Reshaping a minibinder against a bacterial biotin carrier protein

A loop proline, its rigid ring offering a small nonpolar surface, is the landmark of this site on the biotin carboxyl carrier protein subunit of a bacterial acetyl-CoA carboxylase. All structures and binding effects described here were inferred by computation, and none was measured.

Target sequence: MSIEIESPMPGTVQEIFVTVGDRLDADEQIIVLEAMKMEHSIFTPAEGVVTDVLVEEDQKVEARQVLVLLESPE

Starting binder sequence: SNEEIFLQALFNVIGEFYQQLEEMYENGEISKDDMFEKADELKDALVEVVKDDPEMLEDILAHFDSLFEAIEELP

This is the structural model for those sequences.
Amino acid sequence: MSIEIESPMPGTVQEIFVTVGDRLDADEQIIVLEAMKMEHSIFTPAEGVVTDVLVEEDQKVEARQVLVLLESPE
Amino acid sequence: SNEEIFLQALFNVIGEFYQQLEEMYENGEISKDDMFEKADELKDALVEVVKDDPEMLEDILAHFDSLFEAIEELP
């Protein structure tokens, strides 16, 4: 089952903590987003294996833009 | 569902944001007024993201109501 991790708001990708093939548990940190002059950590709400990382550090993103794809084990 | 996953991700962002503000407050770096102001800015930003989804908007507004109560209760 494919899961899309979307940006919660417009911002700039400051740091990416995951790469394709990583197995994540729920509530693991994926990305730090800079918005409104603060850093916002983005966590995965579900477990899964990272199948794609669709953004780069310093990239500007829009709200609901897909950042990372996961494949859920079930 | 993808909607549930996105909403949970929003709650996690809000929770982590509050933890950052609470830490700054405990360190004397910001006031309660600063916390309210920053929380209101985040609320406005997220409301714009979810404004066309009435159920998600209601959930986000209720979550911020609880967050504002938590700030008010700080010493």

The 75-residue minibinder met the target with two helices. From helix 1, F6, L10 and V13 gathered around that proline, target P8, while F17 lay against target M38 and H40. From helix 2, L42, A45 and L46 covered target M9 and M36, and V49 reached target A63 and R64. Each variant was made from the running best, initially this design, and compared with it.

Variant 1. F17Y, in helix 1, left predicted affinity about the same. Tyrosine rested on target M38 and H40 just as phenylalanine had. The shared aromatic ring presumably did the packing, and the added hydroxyl found no steady hydrogen-bond partner on the target. The mutation was not kept.

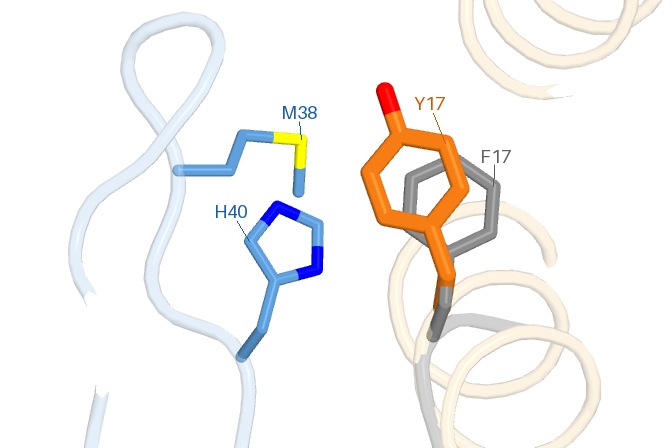
F17Y beside target M38 and H40, with the old side chain in gray, the new one in orange and target residues in blue. The close-ups each come from a single predicted structure, whose polar contacts are dashed; the text follows the consensus of the predictions, so the two can differ.

Variant 2. G15E was predicted to be harmless but brought no gain. Glutamate generally suits a helix better than flexible glycine does, yet neither residue made lasting contact with the target from this helix 1 position. The starting design remained the running best.

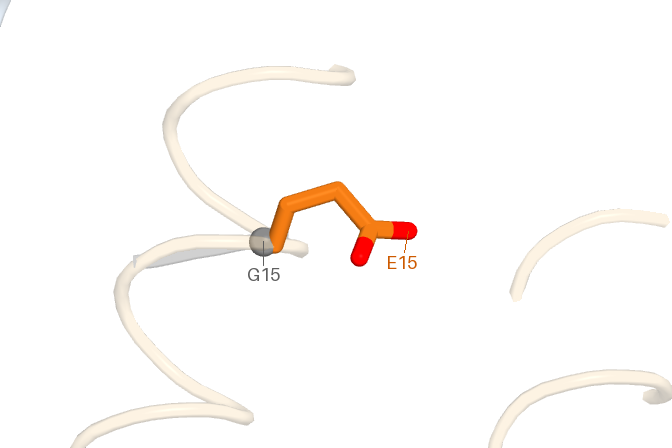
G15E, with no target residue near enough to be drawn.

Variant 3. N12V ranked level with the running best and was set aside. Asparagine in helix 1 had only grazed target D27 and F43, whereas valine settled against the F43 ring. Meanwhile, binder E16 lost its packing against target S41, so a small hydrophobic gain may have been cancelled nearby.

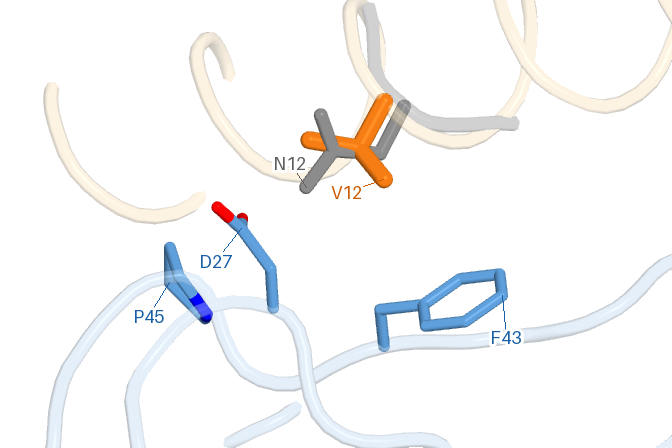
N12V with target D27, F43 and P45.

Variant 4. With Q20L, predicted affinity fell sharply. This helix 1 glutamine had formed a hydrogen bond to the backbone of target E39, which a leucine side chain cannot do. The variant could not be placed reliably on the target, however, so its contacts were unknown and the fall could not be pinned on that bond. Q20 stayed.

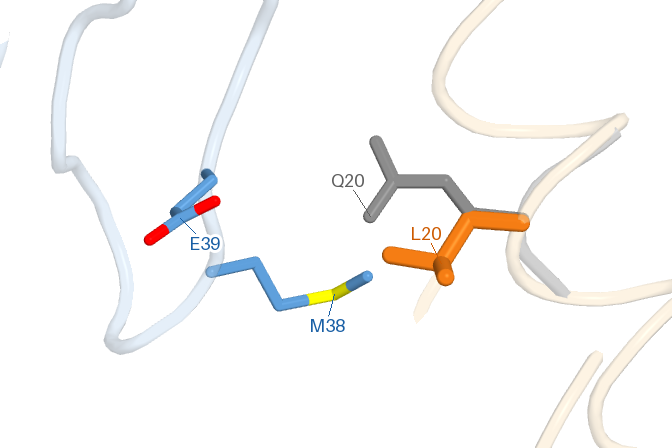
Q20L laid onto the earlier design's pose, near target M38 and E39.

Variant 5. V49T, in helix 2, was favored by the calculation. Threonine preserved valine's packing against target A63 and R64 and added a hydrogen bond to the backbone of target P8. Swapping a methyl for a hydroxyl plausibly satisfied a polar backbone group without needing more room. Elsewhere, binder A9, K38 and A45 gained contact with target P45, M38 and M9, respectively, while binder V13 loosened from target P8. This variant became the running best.

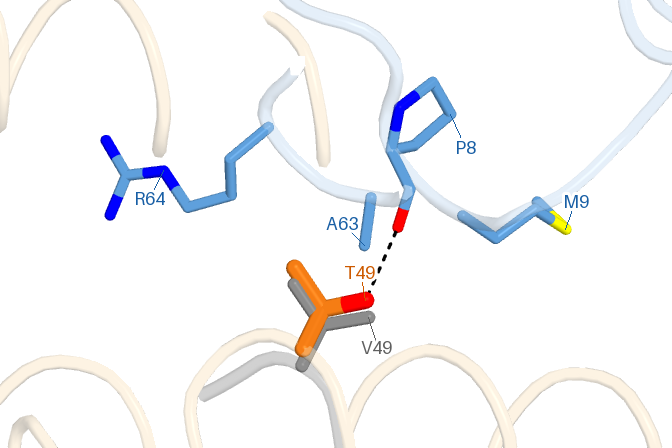
V49T among target P8, M9, A63 and R64.

Variant 6. F17Y, now made alongside T49, again left the ranking essentially unchanged. Either ring lay against target M38 and H40. Binder L21 and K38 lost their contacts with target M38 at no evident cost, and with nothing gained from the hydroxyl, phenylalanine was retained.

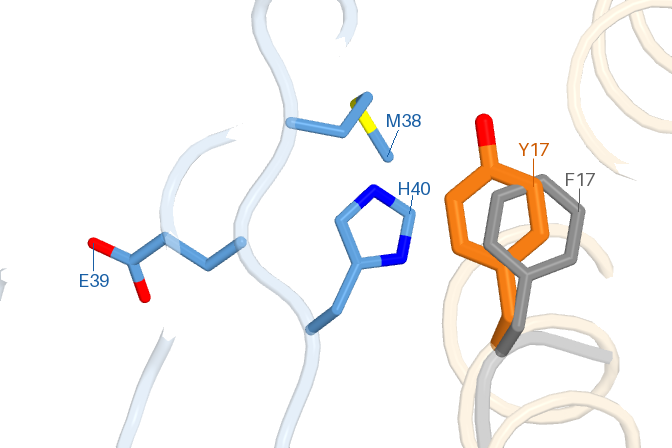
F17Y next to target M38, E39 and H40.

Variant 7. T49K ranked far lower and was discarded. Threonine had bonded to the backbone of target P8 while fitting against target A63 and R64; for lysine, no trustworthy arrangement of the complex emerged. A long, positively charged side chain probably suited neither the space that valine and threonine had occupied nor the neighboring arginine.

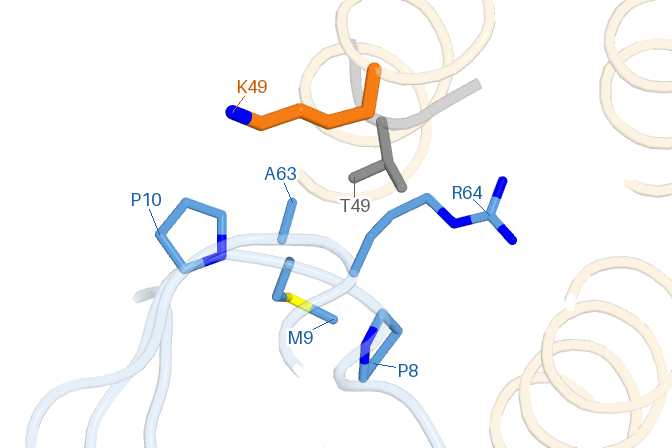
T49K laid onto the earlier design's pose, with target P8, M9, P10, A63 and R64.

Variant 8. E3Q, near the start of helix 1, made little difference to predicted affinity. In the running best, glutamate formed a salt bridge with target R64, which neutral glutamine merely brushed. Charge pairs at the rim of an interface often contribute little because water competes for both partners, and that may have applied here. E3 was left in place.

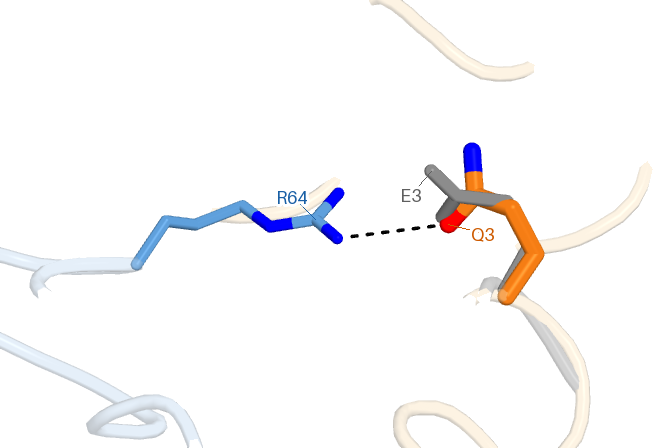
E3Q and target R64.

Variant 9. The calculation was indifferent to K38L in helix 2. Both lysine and leucine leaned on target M38. The hydrocarbon stretch of lysine may already have supplied what this methionine could use, leaving no advantage for a fully nonpolar residue. The mutation was not carried forward.

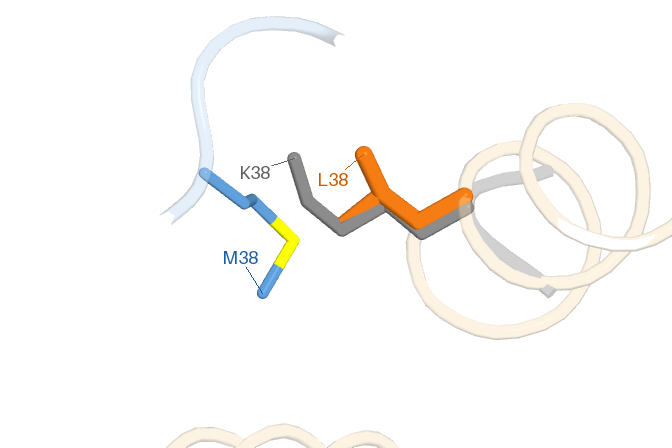
Binder K38L beside target M38.

Variant 10. A9Y, in helix 1, was predicted to be harmful. Alanine had touched target P45; tyrosine instead reached target I5, E6, P8 and I42 and hydrogen-bonded to the E6 backbone. Binder V13 regained target P8, but binder F6 lost it, binder Q8 left target P45, and binder N12 lost a hydrogen bond to target D27. The bulky ring appeared to win its contacts at its neighbors' expense, and it was rejected.

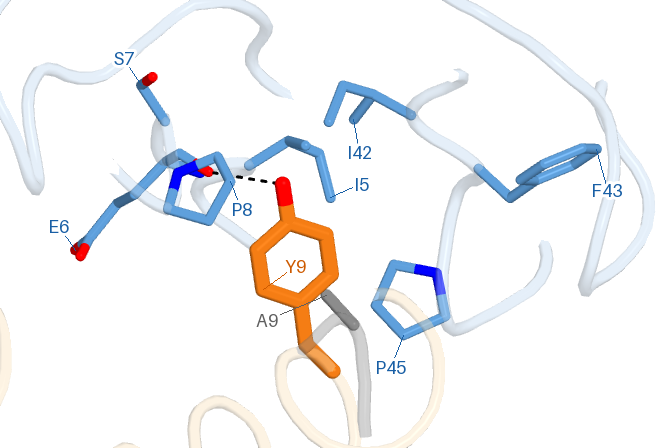
A9Y amid target I5, E6, P8, I42 and P45.

Variant 11. F6Y was strongly disfavored by the calculation. This helix 1 ring still lay against target E6, P8 and R64, and it gained a hydrogen bond to the P8 backbone. Binder V13 and L46 picked up contacts, while binder A9, N12 and A45 lost theirs with target P45, D27 and M9, respectively. Accommodating the hydroxyl may have shifted the helices, though the contacts did not clearly explain so large a drop. F6 was retained.

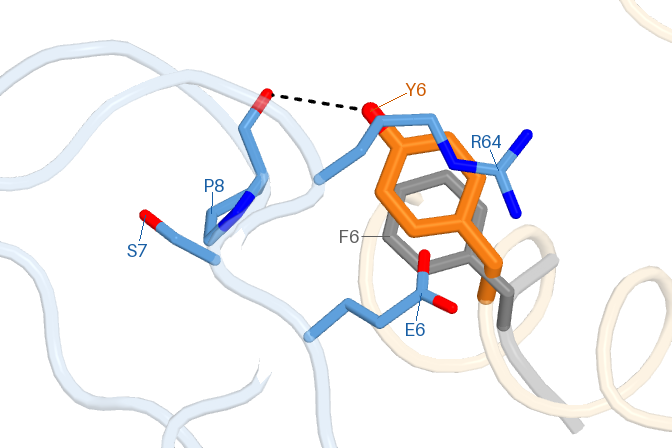
F6Y with target E6, S7, P8 and R64.

Variant 12. Predicted affinity rose with E16N. Glutamate in helix 1 had rested against target S41 and F43; asparagine kept the F43 contact and formed a hydrogen bond to S41. The shorter amide may have matched the serine better, and removing a negative charge may also have helped against this acidic target. N16 joined T49 in the running best.

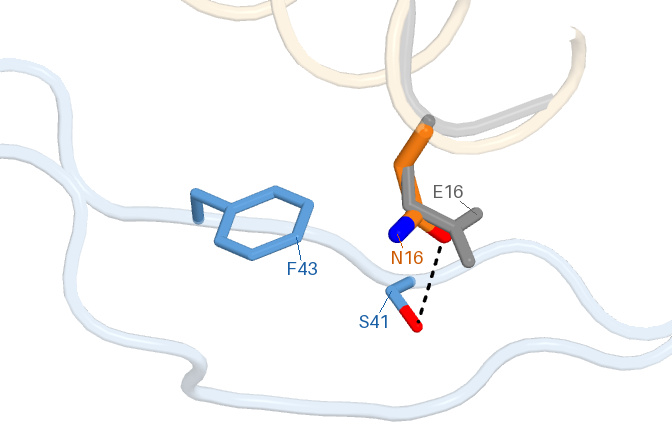
E16N alongside target S41 and F43.

Variant 13. V13N brought a large fall in predicted affinity and was dropped. From the middle of helix 1, valine had made only glancing contact with target P8, H40, S41 and I42. Asparagine skimmed just P8 and S41, and binder A9 and N12 lost their packing against target P45 and F43, respectively. A likely reason was that the amide gave up water in a sheltered spot without gaining a hydrogen bond. Light contact did not mean the position was free to vary.

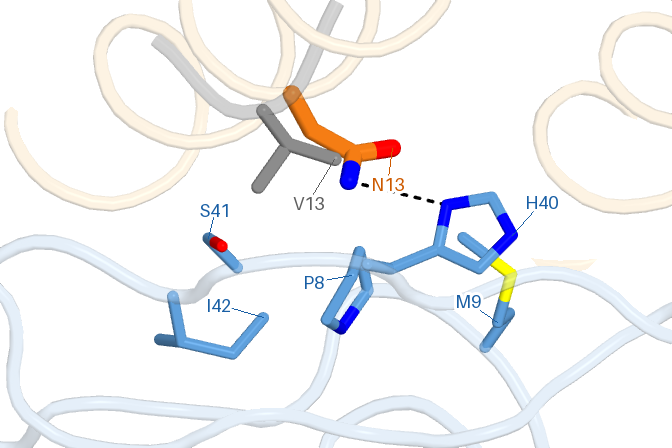
V13N among target P8, M9, H40, S41 and I42.

Variant 14. A9I ranked higher and became part of the running best. Isoleucine kept alanine's contact with target P45 and extended to target I5. Binder N2 gained packing and a backbone hydrogen bond at target E4, and binder V13 settled onto target P8. In exchange, binder N12 lost its bond to target D27, and both N12 and N16 came away from target F43. The branched aliphatic side chain seemed to fill a hydrophobic space that alanine underfilled and tyrosine overfilled.

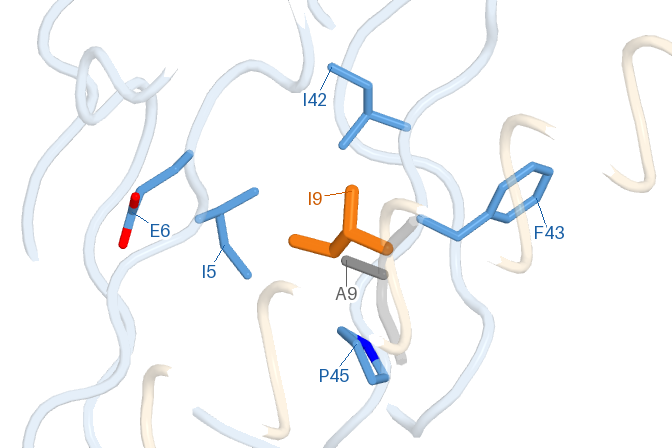
A9I with target I5, E6, I42, F43 and P45.

Variant 15. F11L had no appreciable effect on the ranking and was not adopted. Although it lay in helix 1 right next to binder L10, an interface residue, neither phenylalanine nor leucine engaged the target steadily. Consecutive side chains in a helix point in different directions, so sequence neighbors can have very different roles.

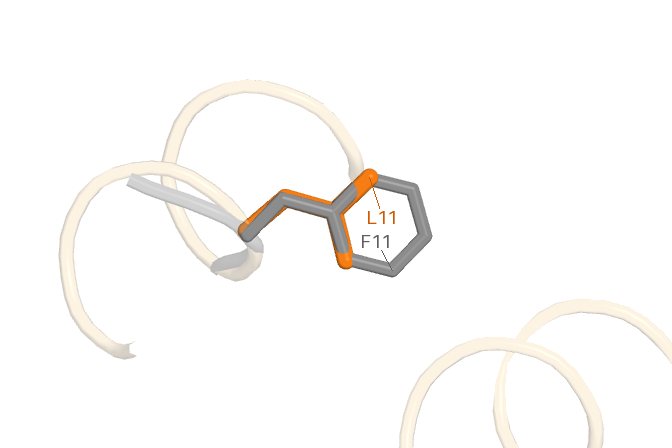
F11L, without any target residue close enough to show.

Variant 16. Q20V was predicted to be harmless, though no better. Glutamine had lain against target M38 and bonded to the backbone of target E39, and valine gave up both interactions. The bond therefore looked dispensable, at least in this design. The earlier fall with Q20L might have reflected leucine's shape or the absence of the mutations adopted since, and these variants could not separate the two. The running best kept Q20.

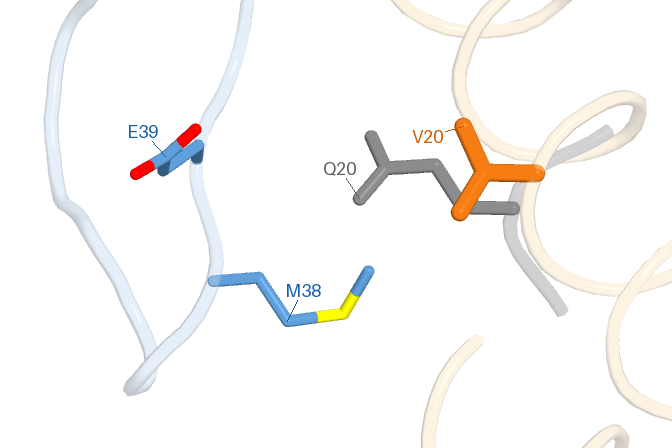
Q20V near target M38 and E39.

Variant 17. With F6L, predicted affinity held roughly steady, and the running best was unchanged. Phenylalanine had spanned target E6, P8 and R64, whereas leucine reached only R64. Binder E3 lost its salt bridge to that arginine, and binder L46 gained contact with target M9. Taken with F6Y, this suggested that the position tolerated a smaller nonpolar group far more readily than a longer, polar-tipped one.

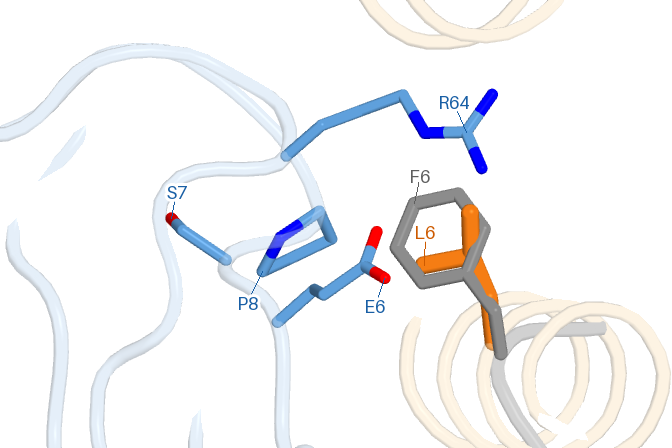
F6L beside target E6, S7, P8 and R64.

Variant 18. E23A was neither favored nor disfavored by the calculation, and it was not kept. This position, late in helix 1, had no persistent target contact with either residue. Removing a negative charge here gained nothing, hinting that the predicted benefit of E16N depended on its local surroundings more than on the binder's net charge.

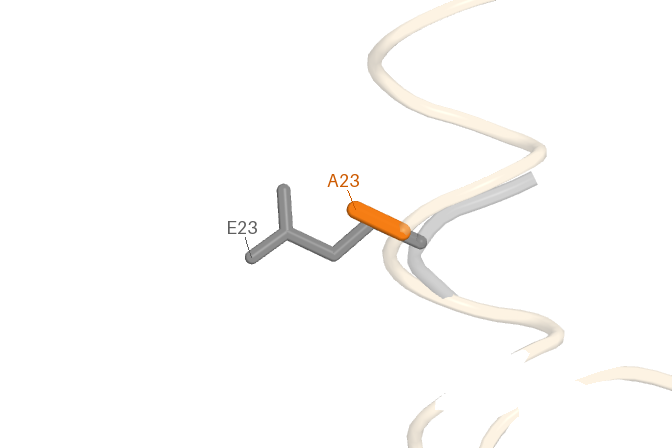
E23A, with no target residue within drawing range.

Variant 19. N12Q ranked about the same as the running best. The longer glutamine turned asparagine's faint contact with target D27 into a hydrogen bond, but its extra flexibility and competition from water may have offset the benefit. As with valine at this position, a new contact brought no predicted gain, and N12 stayed.

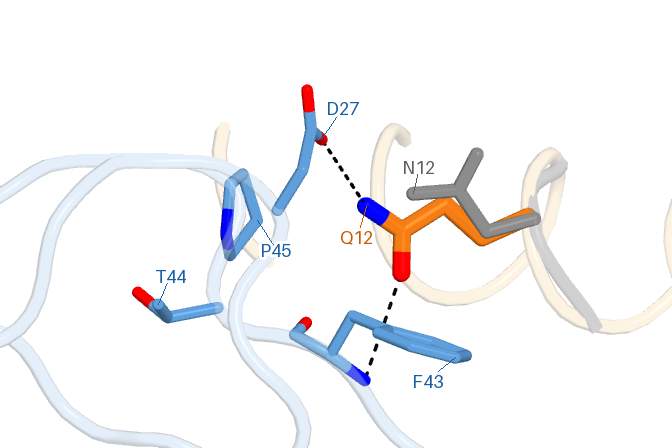
N12Q with target D27, F43, T44 and P45.

The best design overall was variant 14, which combined V49T, E16N and A9I. It ranked far higher than the starting design, and its interface was predicted with confidence.

Final binder sequence: SNEEIFLQILFNVIGNFYQQLEEMYENGEISKDDMFEKADELKDALVETVKDDPEMLEDILAHFDSLFEAIEELP

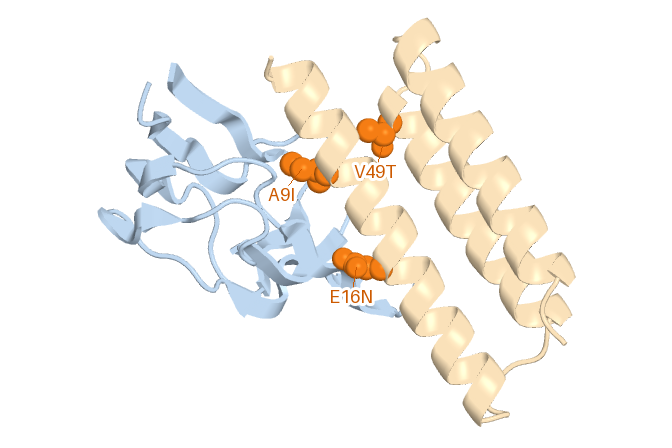
The whole final complex, with the target in pale blue, the binder in pale orange and the side chains changed by A9I, E16N and V49T as orange spheres.

Against this target, the predictions favored a nonpolar helix face fitted around the proline loop. Binder F6, L10, V13 and L46 surrounded target P8, while binder I5 and I9 covered the patch formed by target I3, I5 and P45. Binder F17, L21 and L42 lay on the target's M9, M36 and M38. Among the binder positions tested, 9 did best with a medium-sized aliphatic residue, 13 preferred valine to a polar amide, 6 accepted phenylalanine or leucine, and 17 accepted either aromatic ring tried.

The favored polar residues were short and neutral: threonine at binder position 49, within reach of the target P8 backbone, and asparagine at 16, although its bond to target S41 was not among the final design's steady contacts. The calculation disfavored tyrosine at binder positions 6 and 9, asparagine at 13, lysine at 49 and, in the starting design, leucine at 20. Mutations at binder positions 3, 11, 12, 15, 23 and 38 changed little. Extra contacts alone were a poor guide, and the predictions tended to favor modest side chains that matched the size and polarity of the target surface in front of them.